Q: The target is a DUF1643 domain-containing protein from Alphaproteobacteria, possibly a single domain of it, and the design is a 68-residue minibinder.

Target sequence: MITKADAILSDCENYRFFLERSWDDDLPKLPACMLNPSTGDADEDDPTIRRLTHFAKRWGYGGLAIVNLYPLRASEPSVMWASDKRSHDDNDQWLDAIIVVAKNSGNKLLIAWGNDGAWEGEADQFIQRVKKCSKTVELVTLGKTGHSNPRHPMARGRGRVADDQNMEAW

Starting design: MKKKRRSRFKILVRLFPQLLPEAAEKNPELYKELFKAFQSFIDINKKGKTFSQKEVTDFLKKFLEKLQ

How does the binder sit?

A: Nothing here has been made or tested, so structures and outcomes alike are predictions. The binder's opening loop and helix 1 run from the target's strands, around D6, I8 and F18, to the target helix bearing V100 and N104. Binder helix 3 lies along target D90, Q93, W94 and A97.

Q: Each step modifies the best design so far, the parent. What does R14F do?

A: Predicted affinity is higher, and this becomes the parent. In helix 1, the arginine forms salt bridges with target D6 and E20 and touches target K4. Phenylalanine instead settles against target F18, K29, A65 and V101. Covering this largely nonpolar patch is probably worth more than the charge pairs, which compete with water.

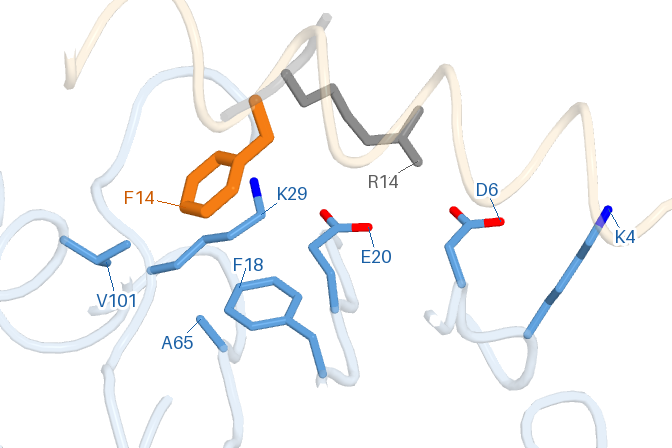
R14F near target D6, F18, E20 and V101, with the old side chain gray, the new one orange and target residues blue. These views use one predicted model apiece and draw its polar contacts as dashes; the discussion ignores those that don't recur across predictions.

Q: What about Q18D, a turn further along?

A: The calculation strongly disfavors it, so the parent stays. The glutamine rests on target V101 and N104, while the aspartate variant has no reliable placement. A shorter, charged side chain may be costly beside the valine.

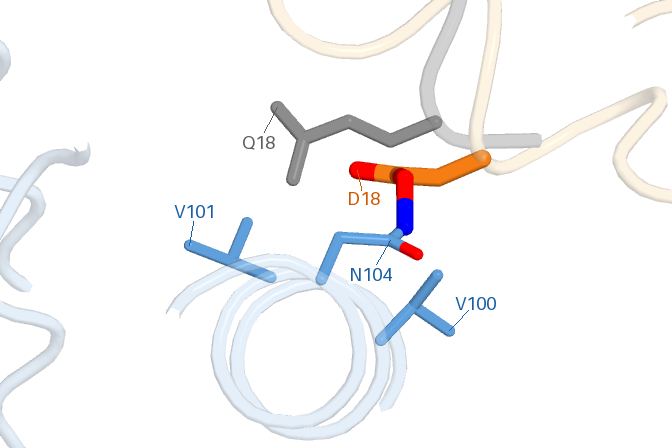
Q18D beside target V100, V101 and N104.

Q: And S7E in the opening loop?

A: It is predicted to be very damaging and is dropped. The serine hydrogen-bonds to target D6. Glutamate would put one negative charge beside another, a plausible cause, although the variant's position is too uncertain to show it.

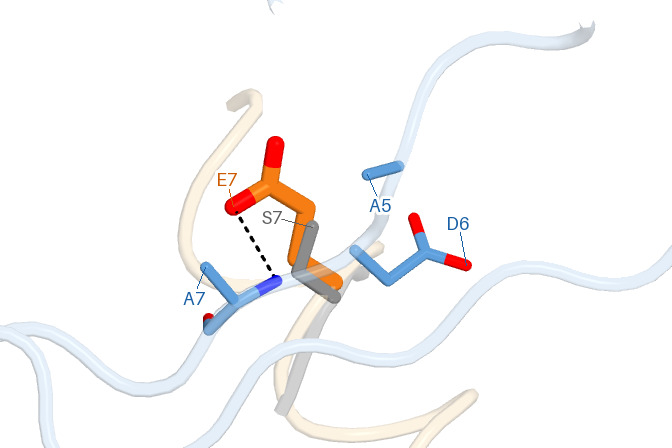
S7E with target A5, D6 and A7.

Q: How does P21K fare?

A: The modelled interaction gets stronger, and K21 is kept. The proline has no lasting target contact, and lysine only grazes target N104. Binder L19 and Q53 even lose their packing on target V100 and I8, respectively. The contacts don't explain the gain, though removing a proline may steady helix 1.

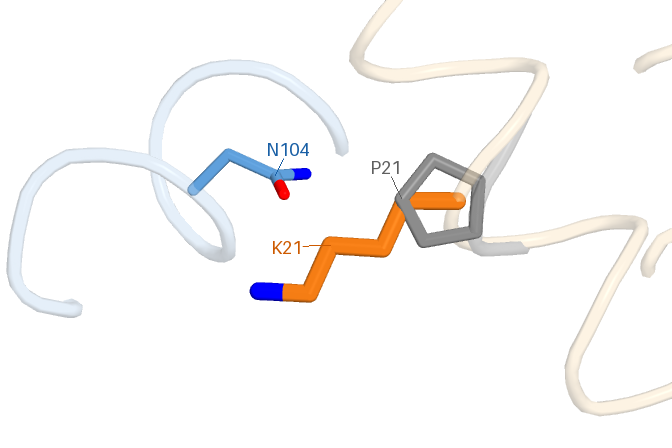
P21K next to target N104.

Q: What happens with I11V and N45Y together?

A: The pair is favored by the calculation and carried forward. In helix 1, valine keeps the isoleucine's contacts with target D6, I8, F18 and W94 but gives up A7 and E20. Binder L15 and L19 gain target A97 and V100, and binder R8 bonds to the target L9 backbone, while binder L64 leaves A97. Position 45, in helix 2, has no consistent target contact either way. A smaller residue 11 may let its helix settle, but neither swap is isolated.

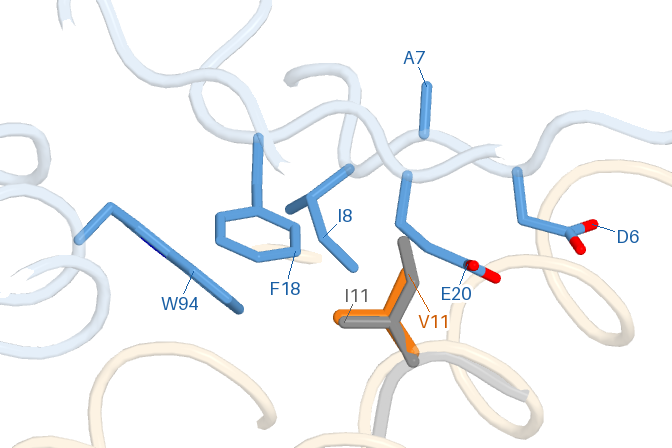
I11V among target D6, I8, F18 and W94.

Q: What does Q53S do in helix 3?

A: Predicted affinity is much lower, so Q53 stays. Glutamine lies across target L9, S10 and F17 and hydrogen-bonds with target D11 and D90. Serine offers just a bond to the target L9 backbone, and binder R8 loses its own bond there. Serine appears too short to span this site.

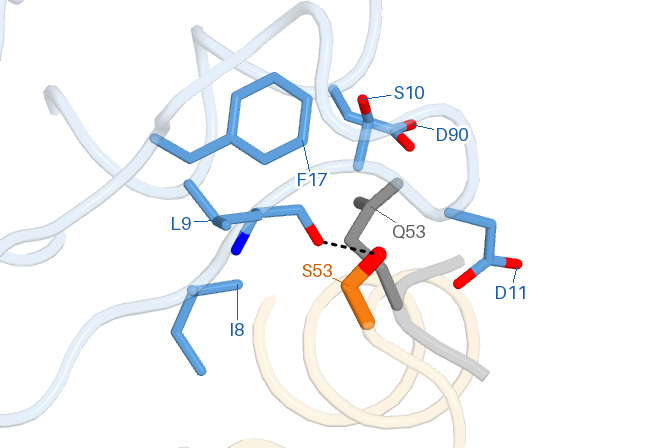
Q53S with target L9, S10, F17 and D90.

Q: And the combination of R8N, Q18N and Q53A?

A: The modelled interaction gets weaker, and the parent stands. Binder N8 still touches target I8 but lacks arginine's salt bridge to target D11 and bond to L9. Binder N18 remains by target V101 and N104, whereas A53 hardly reaches the glutamine's site. Binder K4 and S7 also let go of target E13 and D6. Shortening residue 53 is a likely contributor.

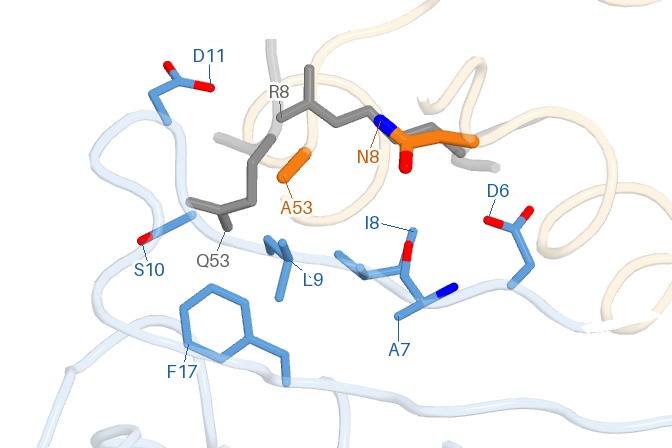
Q53A and R8N near target I8, L9, D11 and F17.

Q: What comes of K4M, K54R and L60A?

A: This set is heavily disfavored by the calculation and discarded. Methionine loses binder K4's salt bridge to target E13. Arginine gains one to target D11, where K54 only brushes target D90. Alanine keeps the leucine's contact with target W94 but not Q93, and binder S7 and R8 lose contacts too. The new charge pair apparently cannot repay these losses.

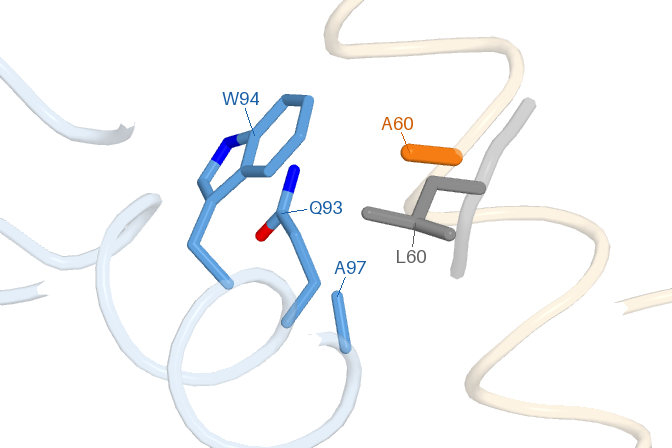
L60A facing target Q93, W94 and A97.

Q: How about S52T?

A: It is predicted to be tolerated, with no clear gain, so the parent keeps serine. Either residue at this loop position only skims target D11, leaving the extra methyl little to do.

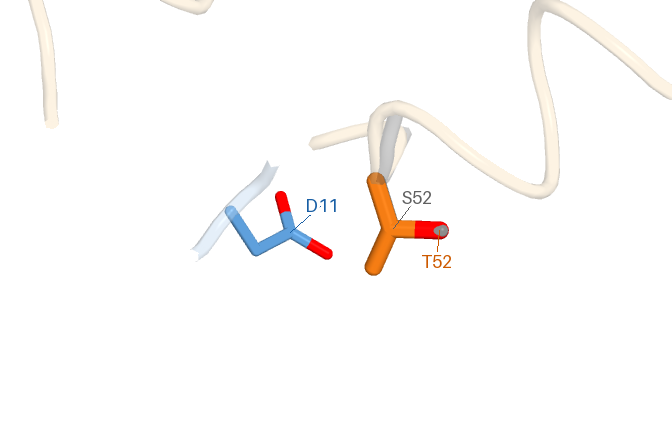
S52T beside target D11.

Q: And L19P?

A: The swap is predicted to be severely damaging and is not kept. Leucine leans on target V100, and with proline no dependable complex emerges. Proline lacks the backbone NH that helices use for hydrogen bonding, so it may distort helix 1 as well as remove that packing.

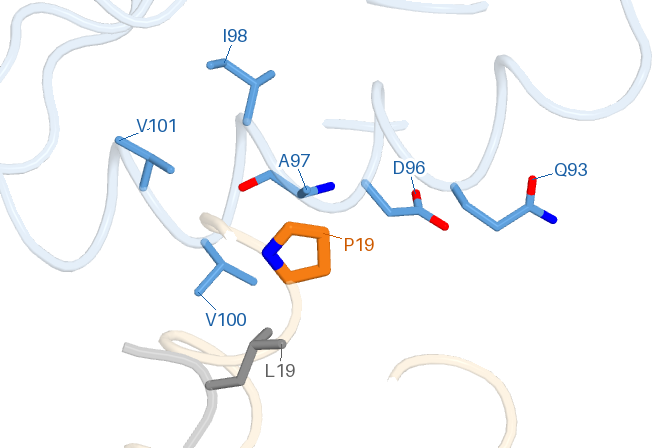
L19P laid onto the parent's pose, near target A97, V100 and V101.

Q: What do R8S, K10L and F14M do together?

A: Predicted affinity falls sharply, and the parent is unchanged. Serine loses the arginine's bonds to target L9 and D11. Leucine removes a positive charge near target K4 but scarcely meets target D6, which the lysine lies against. Methionine retains target F18 and K29 and adds E20, yet misses A65 and V101. Poorer coverage of that patch may matter, though the effects can't be separated.

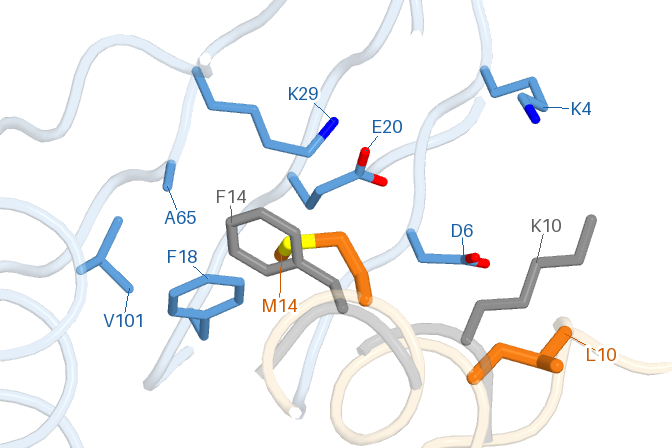
F14M and K10L with target D6, F18, A65 and V101.

Q: What about K4H in the binder's loop?

A: Predicted affinity is about level, so lysine stays. Histidine replaces the salt bridge to target E13 with a hydrogen bond and packing against target E13 and L9, while binder L15 slips off target A97. It looks like an even trade.

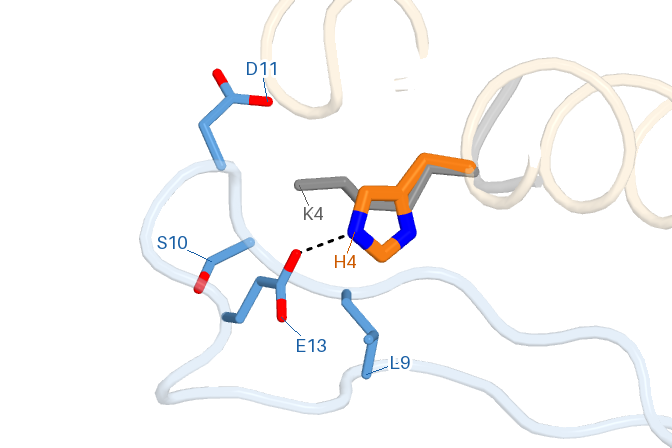
Binder K4H near target L9 and E13.

Q: How does R8N paired with Q53S fare?

A: The calculation disfavors it, and neither swap is adopted. Binder N8 keeps only target I8, and S53 exchanges glutamine's broad contacts for a bond to the target L9 backbone. The setback is smaller than for Q53S alone on the same parent, so asparagine seems to help in this setting, for reasons the contacts leave unclear.

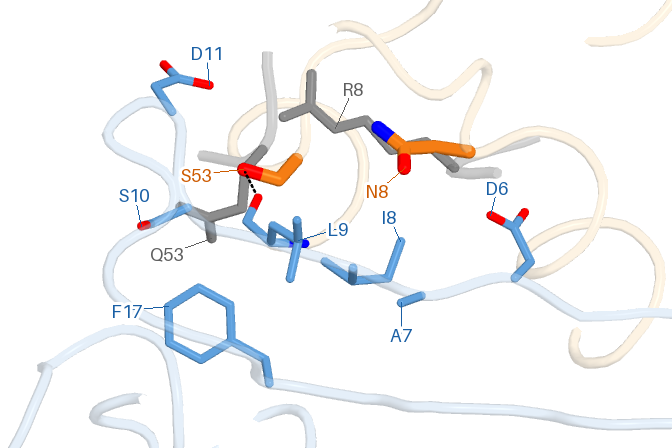
Q53S and R8N with target I8, L9, D11 and F17.

Q: And V11I, K61H and L64A?

A: The modelled interaction gets much weaker, so the parent holds. Isoleucine regains target A7 and E20, while binder R8 and L15 lose their links to target L9 and A97. In helix 3, histidine touches target Q93 as lysine does, but alanine gives up most of the leucine's packing on target Q93 and D96. Changes in either helix could be responsible.

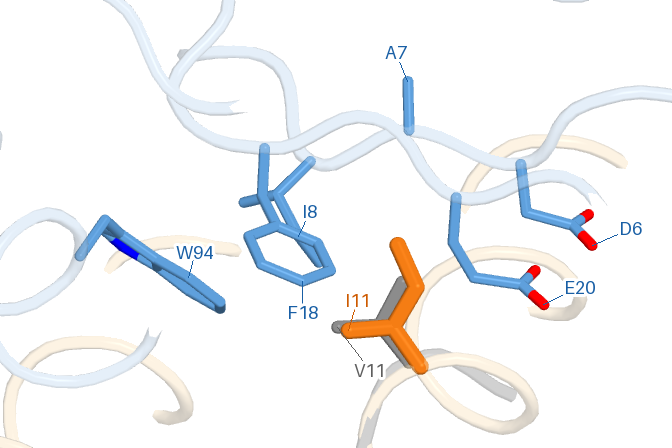
V11I among target A7, F18, E20 and W94.

Q: What is the result of R6E, R8L and L19E?

A: They are predicted to be highly damaging and are set aside. The variant cannot be placed with confidence, so only the old contacts offer clues. Binder R6 sits near the like-charged target K4, R8 bonds to target L9 and D11, and L19 covers target V100. A leucine side chain cannot make those polar bonds, and glutamate probably suits the valine poorly.

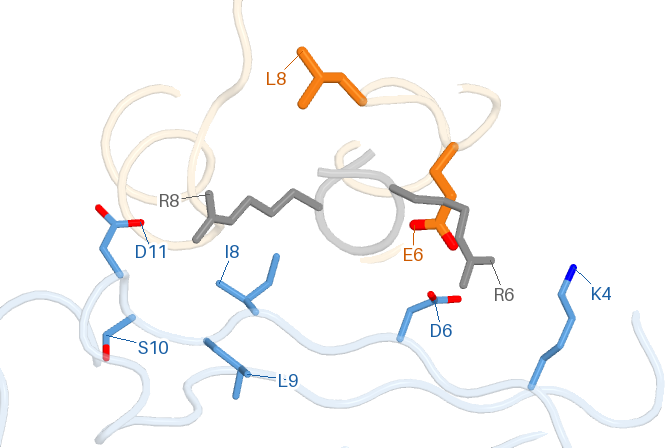
R8L and R6E laid onto the parent's pose, near target K4, I8, L9 and D11.

Q: What about R8N, K10R and L15V?

A: This step is predicted to be advantageous and gives the new parent. Where K10 rests on target D6, R10 adds a backbone hydrogen bond there, packing on target K4 and a salt bridge to target E20, despite the positive target K4 and K29 nearby. Residue 15 moves from target W94 and A97 to F18, and binder V11 gains a backbone bond to target D6. Binder N8 keeps target I8, but the loop's bonds to target D6, L9, D11 and E13 go. Closer engagement of helix 1 with the strands may outweigh that loss, though no single swap can be credited.

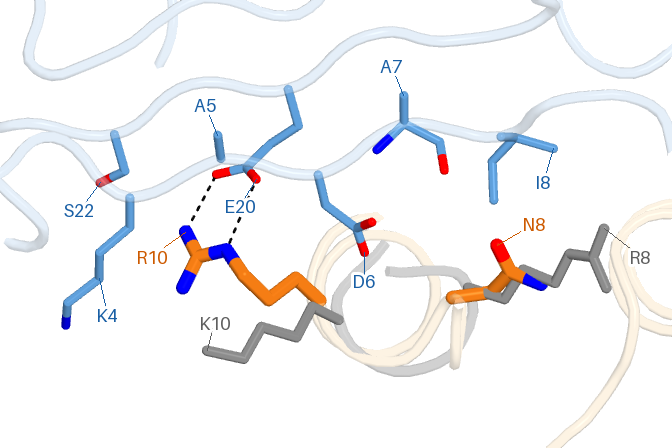
K10R and R8N with target K4, D6, I8 and E20.

Q: How do L19V, V56Y and L60F turn out?

A: Predicted affinity is far lower, and none is retained. Valine at 19 nearly loses target V100. Residue 56 leaves target W94 for I8, and residue 60 keeps W94 but loses target Q93 and A97. Binder Q53 also drops its bond to target D90. The rings may be too bulky for helix 3 to seat closely.

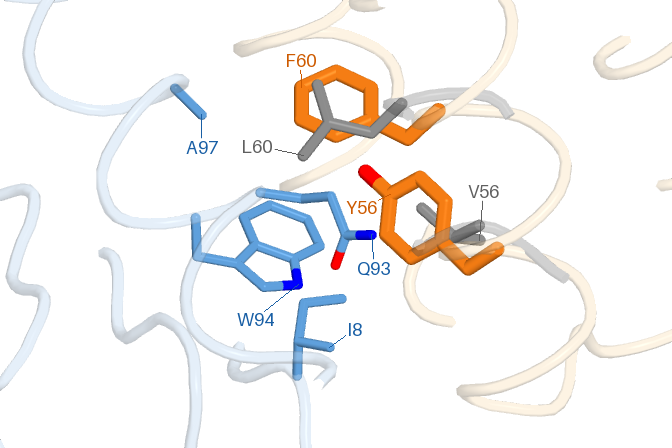
L60F and V56Y near target I8, Q93, W94 and A97.

Q: And F14V, Q18T and Q53F?

A: The calculation disfavors them by a wide margin, leaving the parent in place. No trustworthy arrangement emerges. In the parent, F14 covers the patch around target F18, Q18 meets target V101 and N104, and Q53 bonds to target D90. Valine and threonine are shorter and less suited to helices, and phenylalanine cannot make that bond, so any of them could contribute.

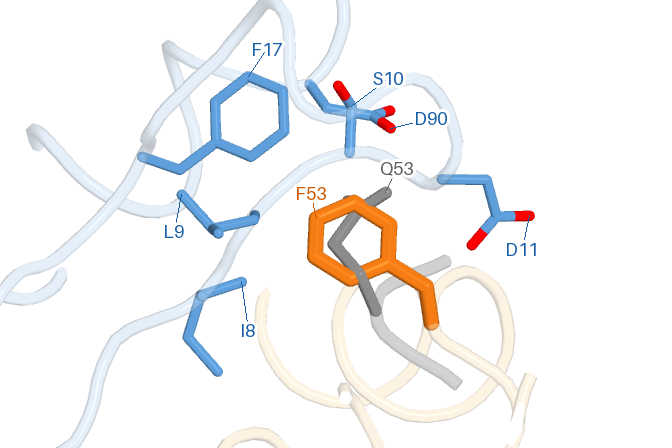
Q53F laid onto the parent's pose, near target L9, F17 and D90.

Q: Which design is best overall?

A: The one carrying R8N, K10R, I11V, R14F, L15V, P21K and N45Y. The calculation favors it far above the start and models its interface confidently.

Final design: MKKKRRSNFRVLVFVFPQLLKEAAEKNPELYKELFKAFQSFIDIYKKGKTFSQKEVTDFLKKFLEKLQ

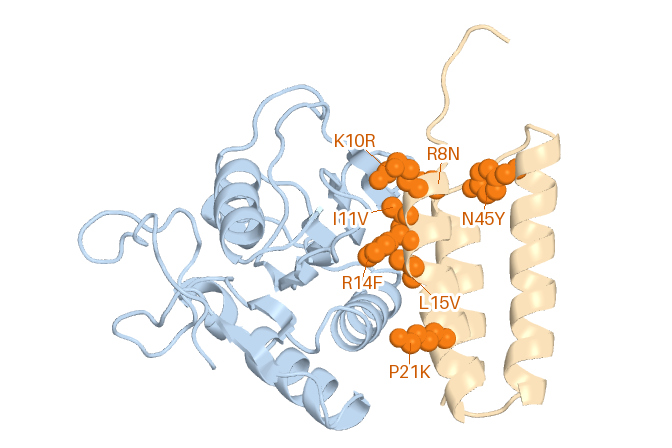
The final complex, with the target pale blue, the binder pale orange and side chains that differ from the start as orange spheres.

Q: So what does this target want from a binder?

A: In helix 1, the predictions favor an aromatic ring at 14 against target F18, A65 and V101, glutamine at 18 by target N104, and leucine at 19 on target V100. Lysine is preferred to proline at 21. Valines at 11 and 15, and an arginine at 10 reaching target E20, are favored too, though only as parts of combinations.

In helix 3, they favor a long, neutral polar side chain at 53, spanning target L9, F17 and D90. Combined swaps suggest keeping the aliphatic residues at 56, 60 and 64 along target Q93 and W94, rather than shrinking them or adding rings. Binder positions 4 and 52 show some freedom.

The predictions argue against acidic residues at 7 or 18, proline at 19 and a short side chain at 53. Nor do they reward salt bridges for their own sake: giving some up to cover this target's nonpolar patch raises predicted affinity.